Q: What is the target?

A: A sortase from a Chloroflexota bacterium, possibly just one domain of the protein.

Q: Where is the site?

A: It is mostly loops, with some strand and helix, and mixes hydrophobic and acidic side chains. The binder is a nanobody. Structures and outcomes here are all computed by modelling the complex, not measured.

Q: These are the sequences, each numbered sequentially rather than by an antibody scheme.

Target: MTVPDFGIDLPVVSSQLEVPGNPPSYPLCDVAQYLTSFSQPGEEGTVYIYGHAREGMLLRLLQESLQKNGAALLGARVEVDTSDGQTYVYLIDLVKRHARDFSIAEELAQGEEQVVLQTSEGPTGTVPKLQVGARLVETSPTPADRPPPKPKPTVCA

Starting binder: EVQLQASGGGFVQPGGSLRLSCAASGSIFRLGAMGWFRQAPGKEREFVSAIRTRGSGTSYYADSVKGRFTISRDNSKNTVYLQMNSLRAEDTATYYCAPFFPAALFPTDRYWGQGTQVTVSS

Modelled complex:
Amino acid sequence: MTVPDFGIDLPVVSSQLEVPGNPPSYPLCDVAQYLTSFSQPGEEGTVYIYGHAREGMLLRLLQESLQKNGAALLGARVEVDTSDGQTYVYLIDLVKRHARDFSIAEELAQGEEQVVLQTSEGPTGTVPKLQVGARLVETSPTPADRPPPKPKPTVCA
Amino acid sequence: EVQLQASGGGFVQPGGSLRLSCAASGSIFRLGAMGWFRQAPGKEREFVSAIRTRGSGTSYYADSVKGRFTISRDNSKNTVYLQMNSLRAEDTATYYCAPFFPAALFPTDRYWGQGTQVTVSS
């Protein structure tokens, strides 16, 4: 997943569904994590991706959100490369500061496709969150000269 | 504000069966997963079953109900069902349905409705 205008380039790994007896995974560094209970790229609905507000991760989204309610983020590209060789291109059209629920996904109209990038506005594991929504505008084959990422997730301390 | 209403509970003898249903709004159902939970008096709410509402519809079960309960969906009606067979006294609880999210990101309490009572007693 990339947000080129803001220098964000993160490999994406899946998160497991939370069930009793399988405790929540800790947030990982050096990767973004997508929520498998939401949609996948190319499905109607929301692709939901989260990561830390840290340097080299999603910190630039948080920093930009503090300026004019994130106005500079609007219209920026979000690109998601999938393992089946497709690139999904989205344009940011929503910056939701101080989010406390998944209403950004609930409010999506039937038939629409979006990606939501989430990061913390405060300490890890707390609310509220920053949510940046982007609507799908293009799907194309991933360029052959762009190799698949090799994620090296680490537990942050 | 739409809370989810589970229905189909009742009184049944051990070894009996019940079928619960939960109709959601389209916006809730399209989130991607739905779950069943239960709470007995004096106990914490526990997970029962979940199903993805997208793709192949992968299903998940708590160990205590696996093989006895079956979750299913009807996407045309935005509805999930829980078929409960071989009921036992320990299945007595109020049953709830909700969208299934990682609770570590946001609290999910806003979706819980009144639930439906299931009582298994001889």

The start is the reference until a variant beats it. Take Ile28Gln in CDR1 with Phe101Tyr in CDR3. Ile28 rests on target Glu106, and Phe101 on target Phe38 and Phe102. Is this variant an improvement?

A: No, it is a predicted step backward. No reliable pose emerges, so contacts cannot explain it. Both swaps add polarity, which may cost nonpolar packing.

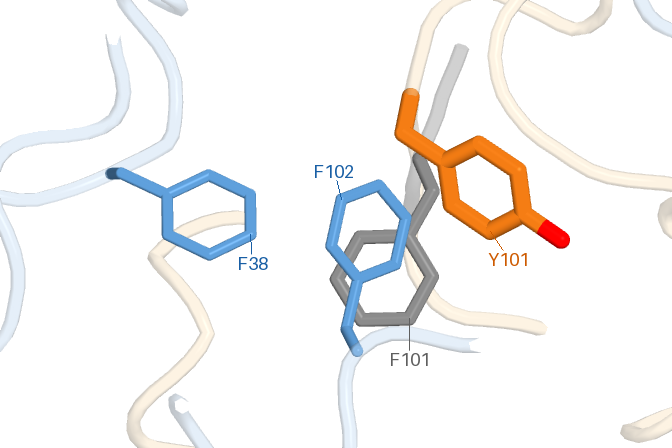
Phe101Tyr beside target Phe38 and Phe102, with the old side chain gray, the new one orange and target residues blue. Only one of the repeated predictions is pictured each time, with dashes for its possible hydrogen bonds; the text counts only contacts that most of the models share.

Q: Would you keep Arg52Lys, Phe101Ile and Phe106Leu together? Arg52, in CDR2, hydrogen-bonds to the backbone of target Thr36. Phe101 touches the two target phenylalanines, and Phe106 lies against target residues 99 to 102, Gln118, Val127 and Lys129.

A: Keep them; predicted binding improves, making this the reference. Lys52 and Ile101 preserve the old contacts, while Leu106 touches fewer residues. Binder Tyr111 now reaches target Phe102. Smaller side chains may let CDR3 settle better, but no single swap can be credited.

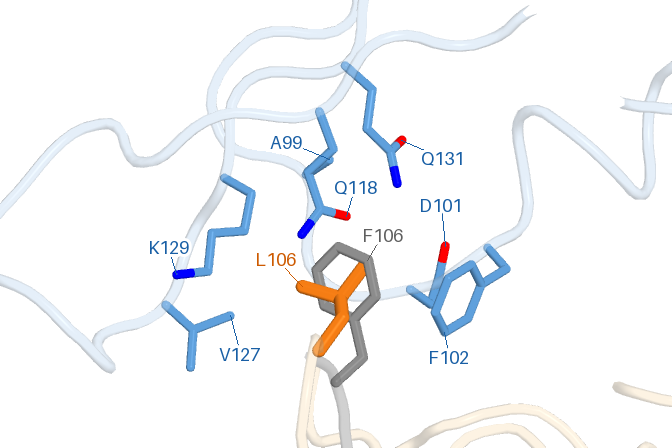
Phe106Leu among target Asp101, Phe102, Gln118, Val127 and Lys129.

Q: Phe100 now touches target Leu17. What does Phe100Pro do to the strength of the complex?

A: It strengthens it greatly in the prediction and becomes the reference. The pose shifts, setting Pro100 against target Ser37 and Phe38, and binder Leu31 against target Phe102. Proline restricts the backbone and may hold CDR3 in a shape that suits this surface.

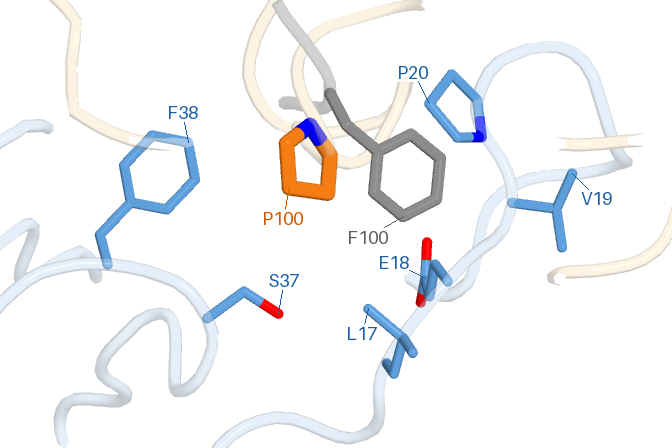
Phe100Pro with target Leu17, Ser37 and Phe38.

Q: I only have budget for variants that improve binding. Does Ala33Pro with Gly55Pro and Arg110Thr qualify? Ala33 touches target Phe38, Gly55's backbone bonds to target Glu44, and Arg110 forms a salt bridge with target Asp101.

A: It doesn't; predicted binding drops sharply. Pro33 still meets target Ser37 and Phe38, but Pro55 only grazes target Glu43 and Thr110 has no lasting contact. The lost salt bridge and backbone bond are plausible causes, and the prolines may strain their loops.

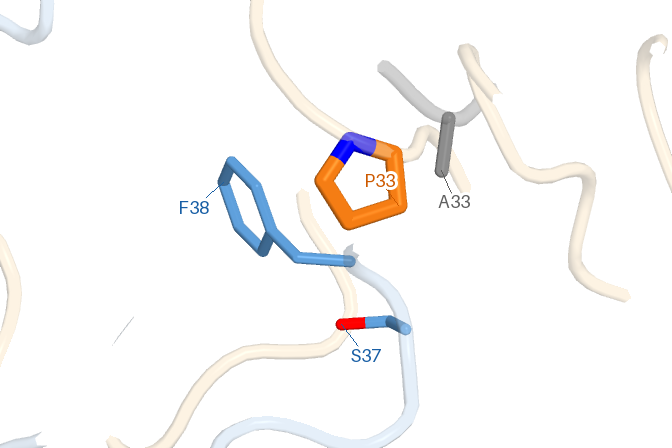
Ala33Pro beside target Ser37 and Phe38.

Q: Is Lys52Trp with Gly55Arg and Leu106Tyr better than the reference? Lys52 contacts target Ser37, Phe38 and Glu43, Gly55 bonds to target Glu44, and Leu106 lies on target Arg100, Asp101 and Phe102.

A: No, it is a large predicted step backward, with no dependable pose to inspect. All three swaps add bulk, so crowding is one possibility.

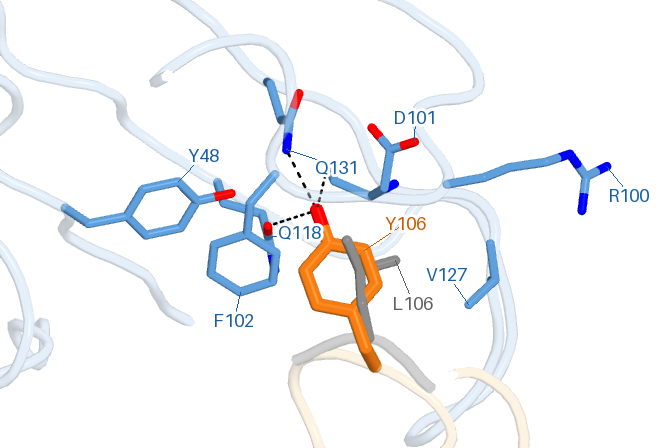
Leu106Tyr near target Arg100, Asp101 and Phe102.

Q: Pro102 sits on target Glu18 and Leu35, and Arg110 pairs with target Asp101. Keep or drop Pro102Ser with Arg110Lys?

A: Either way; predicted binding hardly shifts, so the reference stays. Ser102 retains only target Glu18, while Lys110 bridges to target Asp101 and Glu106. Preserving the positive charge probably suits that acidic pair.

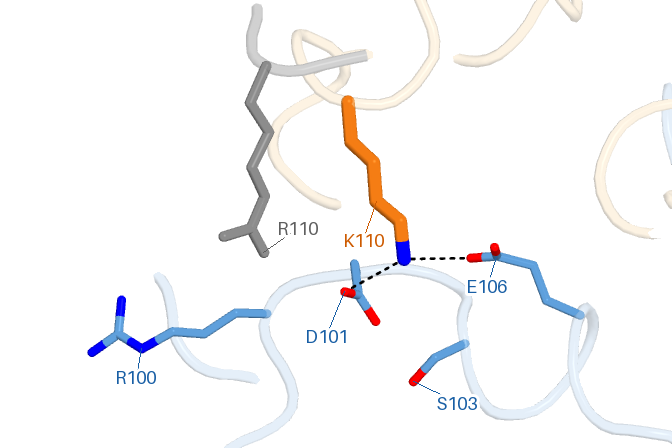
Arg110Lys with target Asp101 and Glu106.

Q: What do Ser27Lys and Arg54Tyr do to the complex? Ser27 touches target Glu106. Arg54 forms a salt bridge with target Glu44 and contacts target Gly45 and Leu108.

A: They weaken it, according to the prediction. Lys27 still touches target Glu106, but Tyr54 finds no stable partner. Losing the polar contacts at 54 may matter, though the two swaps are not separated.

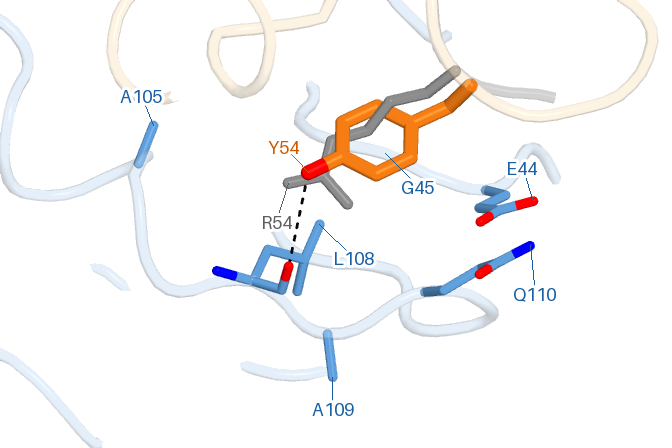
Arg54Tyr near target Glu44, Gly45 and Leu108.

Q: Does Ala33Val with Pro102Asn earn a place in my budget? Ala33 touches target Phe38, and Pro102 touches target Glu18 and Leu35.

A: It doesn't; predicted binding is flat. Val33 meets target Ser37 and Phe38, while Asn102 trades target Leu35 for a hydrogen bond to the backbone of target Ser25. Binder Pro100 moves from target Ser37 and Phe38 to Leu17, so gains and losses may cancel.

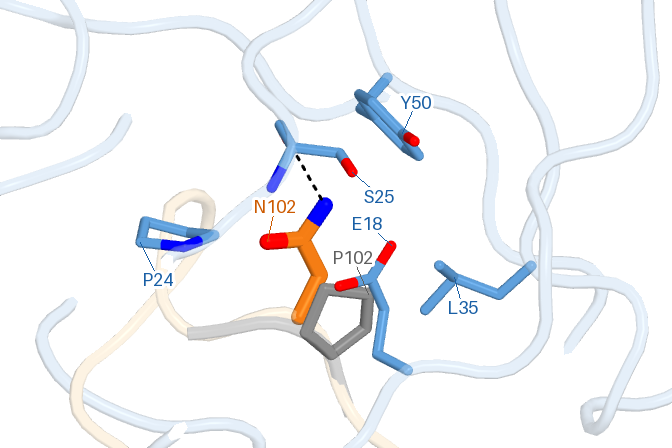
Pro102Asn with target Glu18, Ser25 and Leu35.

Q: Is Pro99Phe with Leu105Tyr an improvement? Pro99 only brushes target Pro20. Leu105 lies against target Leu35, Tyr50 and Phe102, its backbone bonding to target Gln118.

A: Yes, a predicted improvement, and the new reference. The pose shifts, and Phe99 packs against target Ser37, Phe38 and Phe102. Tyr105 keeps target Leu35, Tyr50 and Gln118, adds Pro27 and hydrogen-bonds to Gln33. One ring appears to fill an aromatic patch and the other a hydrophobic spot with a polar edge, but their shares are unknown.

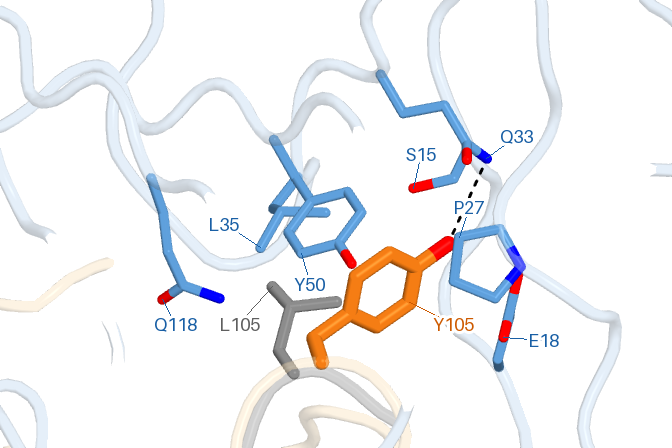
Leu105Tyr among target Pro27, Gln33, Leu35, Tyr50 and Gln118.

Q: Would you keep Arg30Leu, Arg54Asn and Arg110Lys together? Arg30 touches target Gln110, Arg54 hydrogen-bonds to target Ser39 and Glu44, and Arg110 contacts target Asp101 and Glu106.

A: Drop them; predicted binding suffers badly. None of the new residues holds a contact, and binder Pro107 leaves target Gly125 and Thr126. Removing two positive charges near an acidic surface may be responsible. Lys110 was tolerated in an earlier variant.

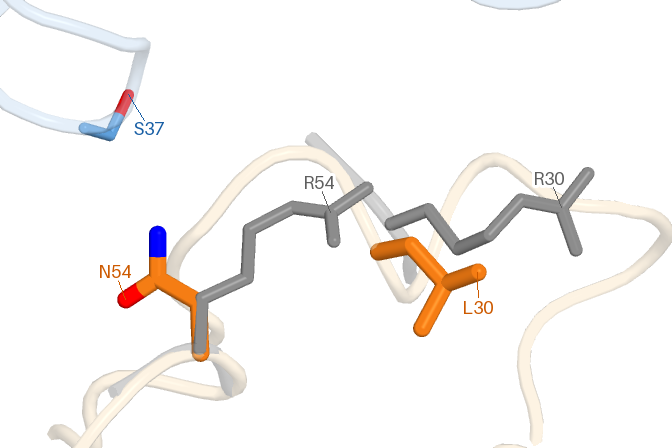
Arg54Asn and Arg30Leu with target Ser37, the old binder laid onto the new pose.

Q: Gly32 just grazes target Ser37. How does Gly32Arg affect the complex?

A: It weakens it greatly in the prediction. Arg32 skims target residues 37 to 39, Glu44 and Gly45 without gripping them, and binder Ala33 loses its backbone bond to target Ser37. A long side chain probably stops the backbones from approaching closely.

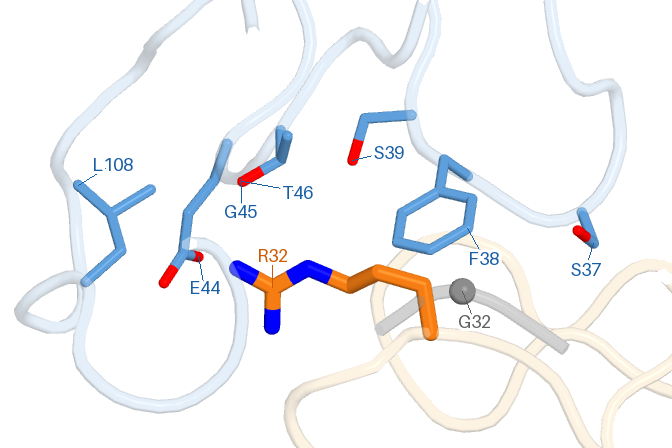
Gly32Arg beside target Ser37, Phe38, Ser39, Glu44 and Gly45.

Q: Does Arg54Asn alone qualify for the budget? Arg54 bonds to target Ser39 and the backbone of target Glu44.

A: It doesn't; predicted binding is level. Asn54 hydrogen-bonds to target Ser39 and Glu43, so polar contacts seem sufficient without the charge. The earlier triple variant's drop therefore points toward Arg30Leu or the combination.

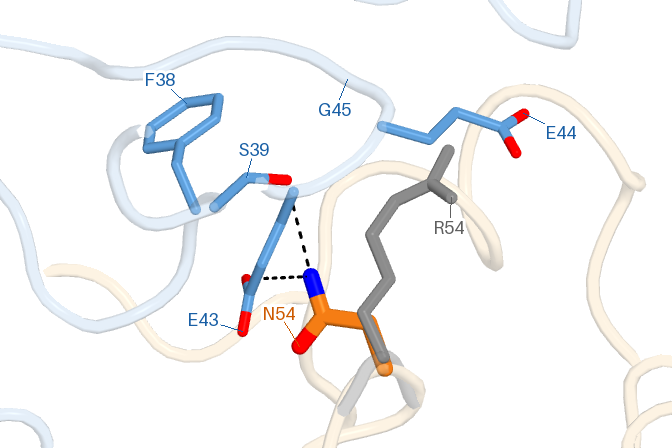
Arg54Asn with target Ser39, Glu43 and Glu44.

Q: Lys52 hydrogen-bonds to the backbones of target Thr36 and Phe38. Does Lys52Asn improve on the reference?

A: No, the prediction is a step backward. The binder adopts a different pose, with Asn52 at target Asp93. Asparagine may be too short to reach the original partners.

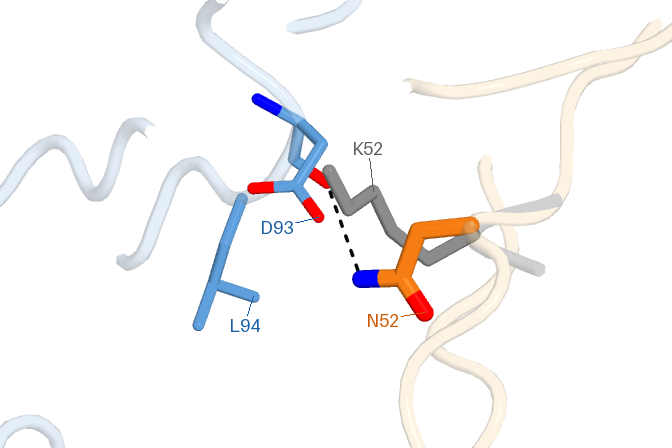
Lys52Asn near target Asp93 and Leu94, the old binder laid onto the new pose.

Q: Keep or drop Ile28Val with Lys52Arg and Gly55Glu? Ile28 lightly touches target Glu106, Lys52 holds target Thr36 and Phe38, and Gly55 grazes target Glu43.

A: Either way; predicted binding doesn't shift, and the reference stands. Val28 remains peripheral. Arg52 keeps both backbone bonds and adds a salt bridge to target Glu43, but Glu55 puts a negative charge near that same residue, perhaps offsetting it.

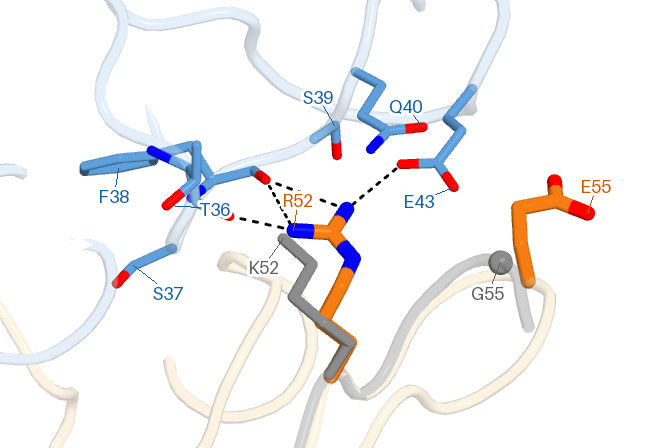
Lys52Arg and Gly55Glu with target Thr36, Phe38, Gln40 and Glu43.

Q: What do Tyr105Asn and Arg110Tyr do to the complex? Tyr105 contacts target Pro27, Gln33, Leu35, Tyr50 and Gln118, and Arg110 contacts target Asp101 and Glu106.

A: They weaken it severely in the prediction. The pose changes, leaving Asn105 skimming target residues 25 to 27 and Gly125, with Tyr110 over by target Leu17 and Pro20. Losing a hydrophobic anchor and a salt bridge together probably dislodges CDR3.

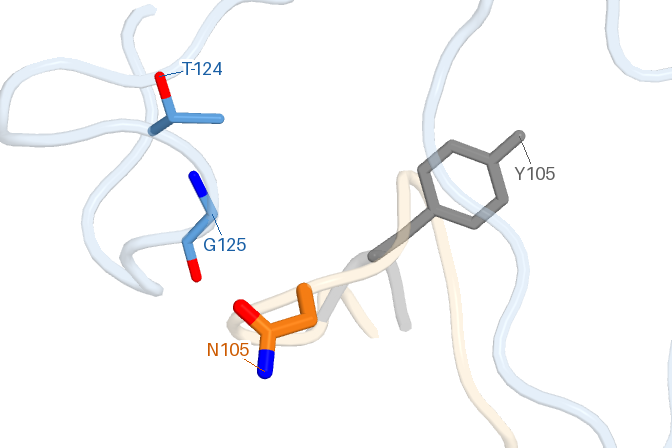
Tyr105Asn near target Thr124 and Gly125, the old binder laid onto the new pose.

Q: Which design is best overall?

A: The one carrying Arg52Lys, Pro99Phe, Phe100Pro, Phe101Ile, Leu105Tyr and Phe106Leu. It is predicted to bind far better than the start, with a confidently modelled interface.

Final binder: EVQLQASGGGFVQPGGSLRLSCAASGSIFRLGAMGWFRQAPGKEREFVSAIKTRGSGTSYYADSVKGRFTISRDNSKNTVYLQMNSLRAEDTATYYCAFPIPAAYLPTDRYWGQGTQVTVSS

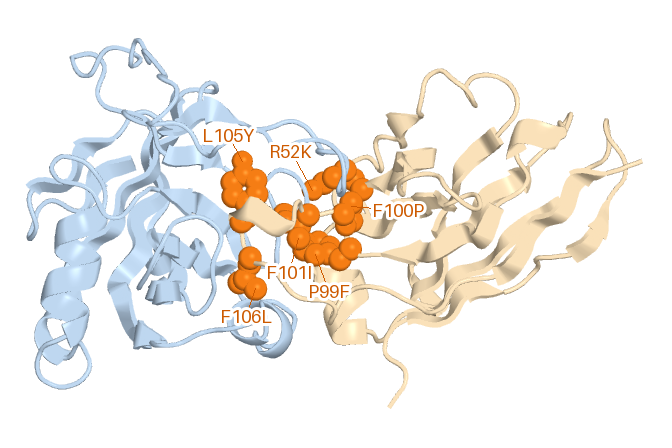
The final complex, with the target pale blue, the binder pale orange and side chains that differ from the start as orange spheres.

Q: What does this target want from a binder?

A: The predictions favor a largely hydrophobic CDR3. Phe99 and Ile101 cover the target's Phe38, Phe102 and Leu35 patch, Tyr105 sits by target Tyr50 and Gln33, and Leu106 meets target Phe102 and Val127. Pro100 gives the clearest individual gain, while binder position 102 tolerates small polar residues.

Around that core, they favor a long, positive side chain at binder 52 for the target's Thr36 and Phe38 backbone, and a positive one at 110 for target Asp101 and Glu106. Binder 54 accepts arginine or asparagine as a hydrogen-bond partner.

They argue against a bulky residue at binder 32 and against shortening 52. More tentatively, since these swaps came in groups, avoid replacing binder Arg30, removing the charge at 110, shrinking Tyr105 or adding prolines at 33 and 55.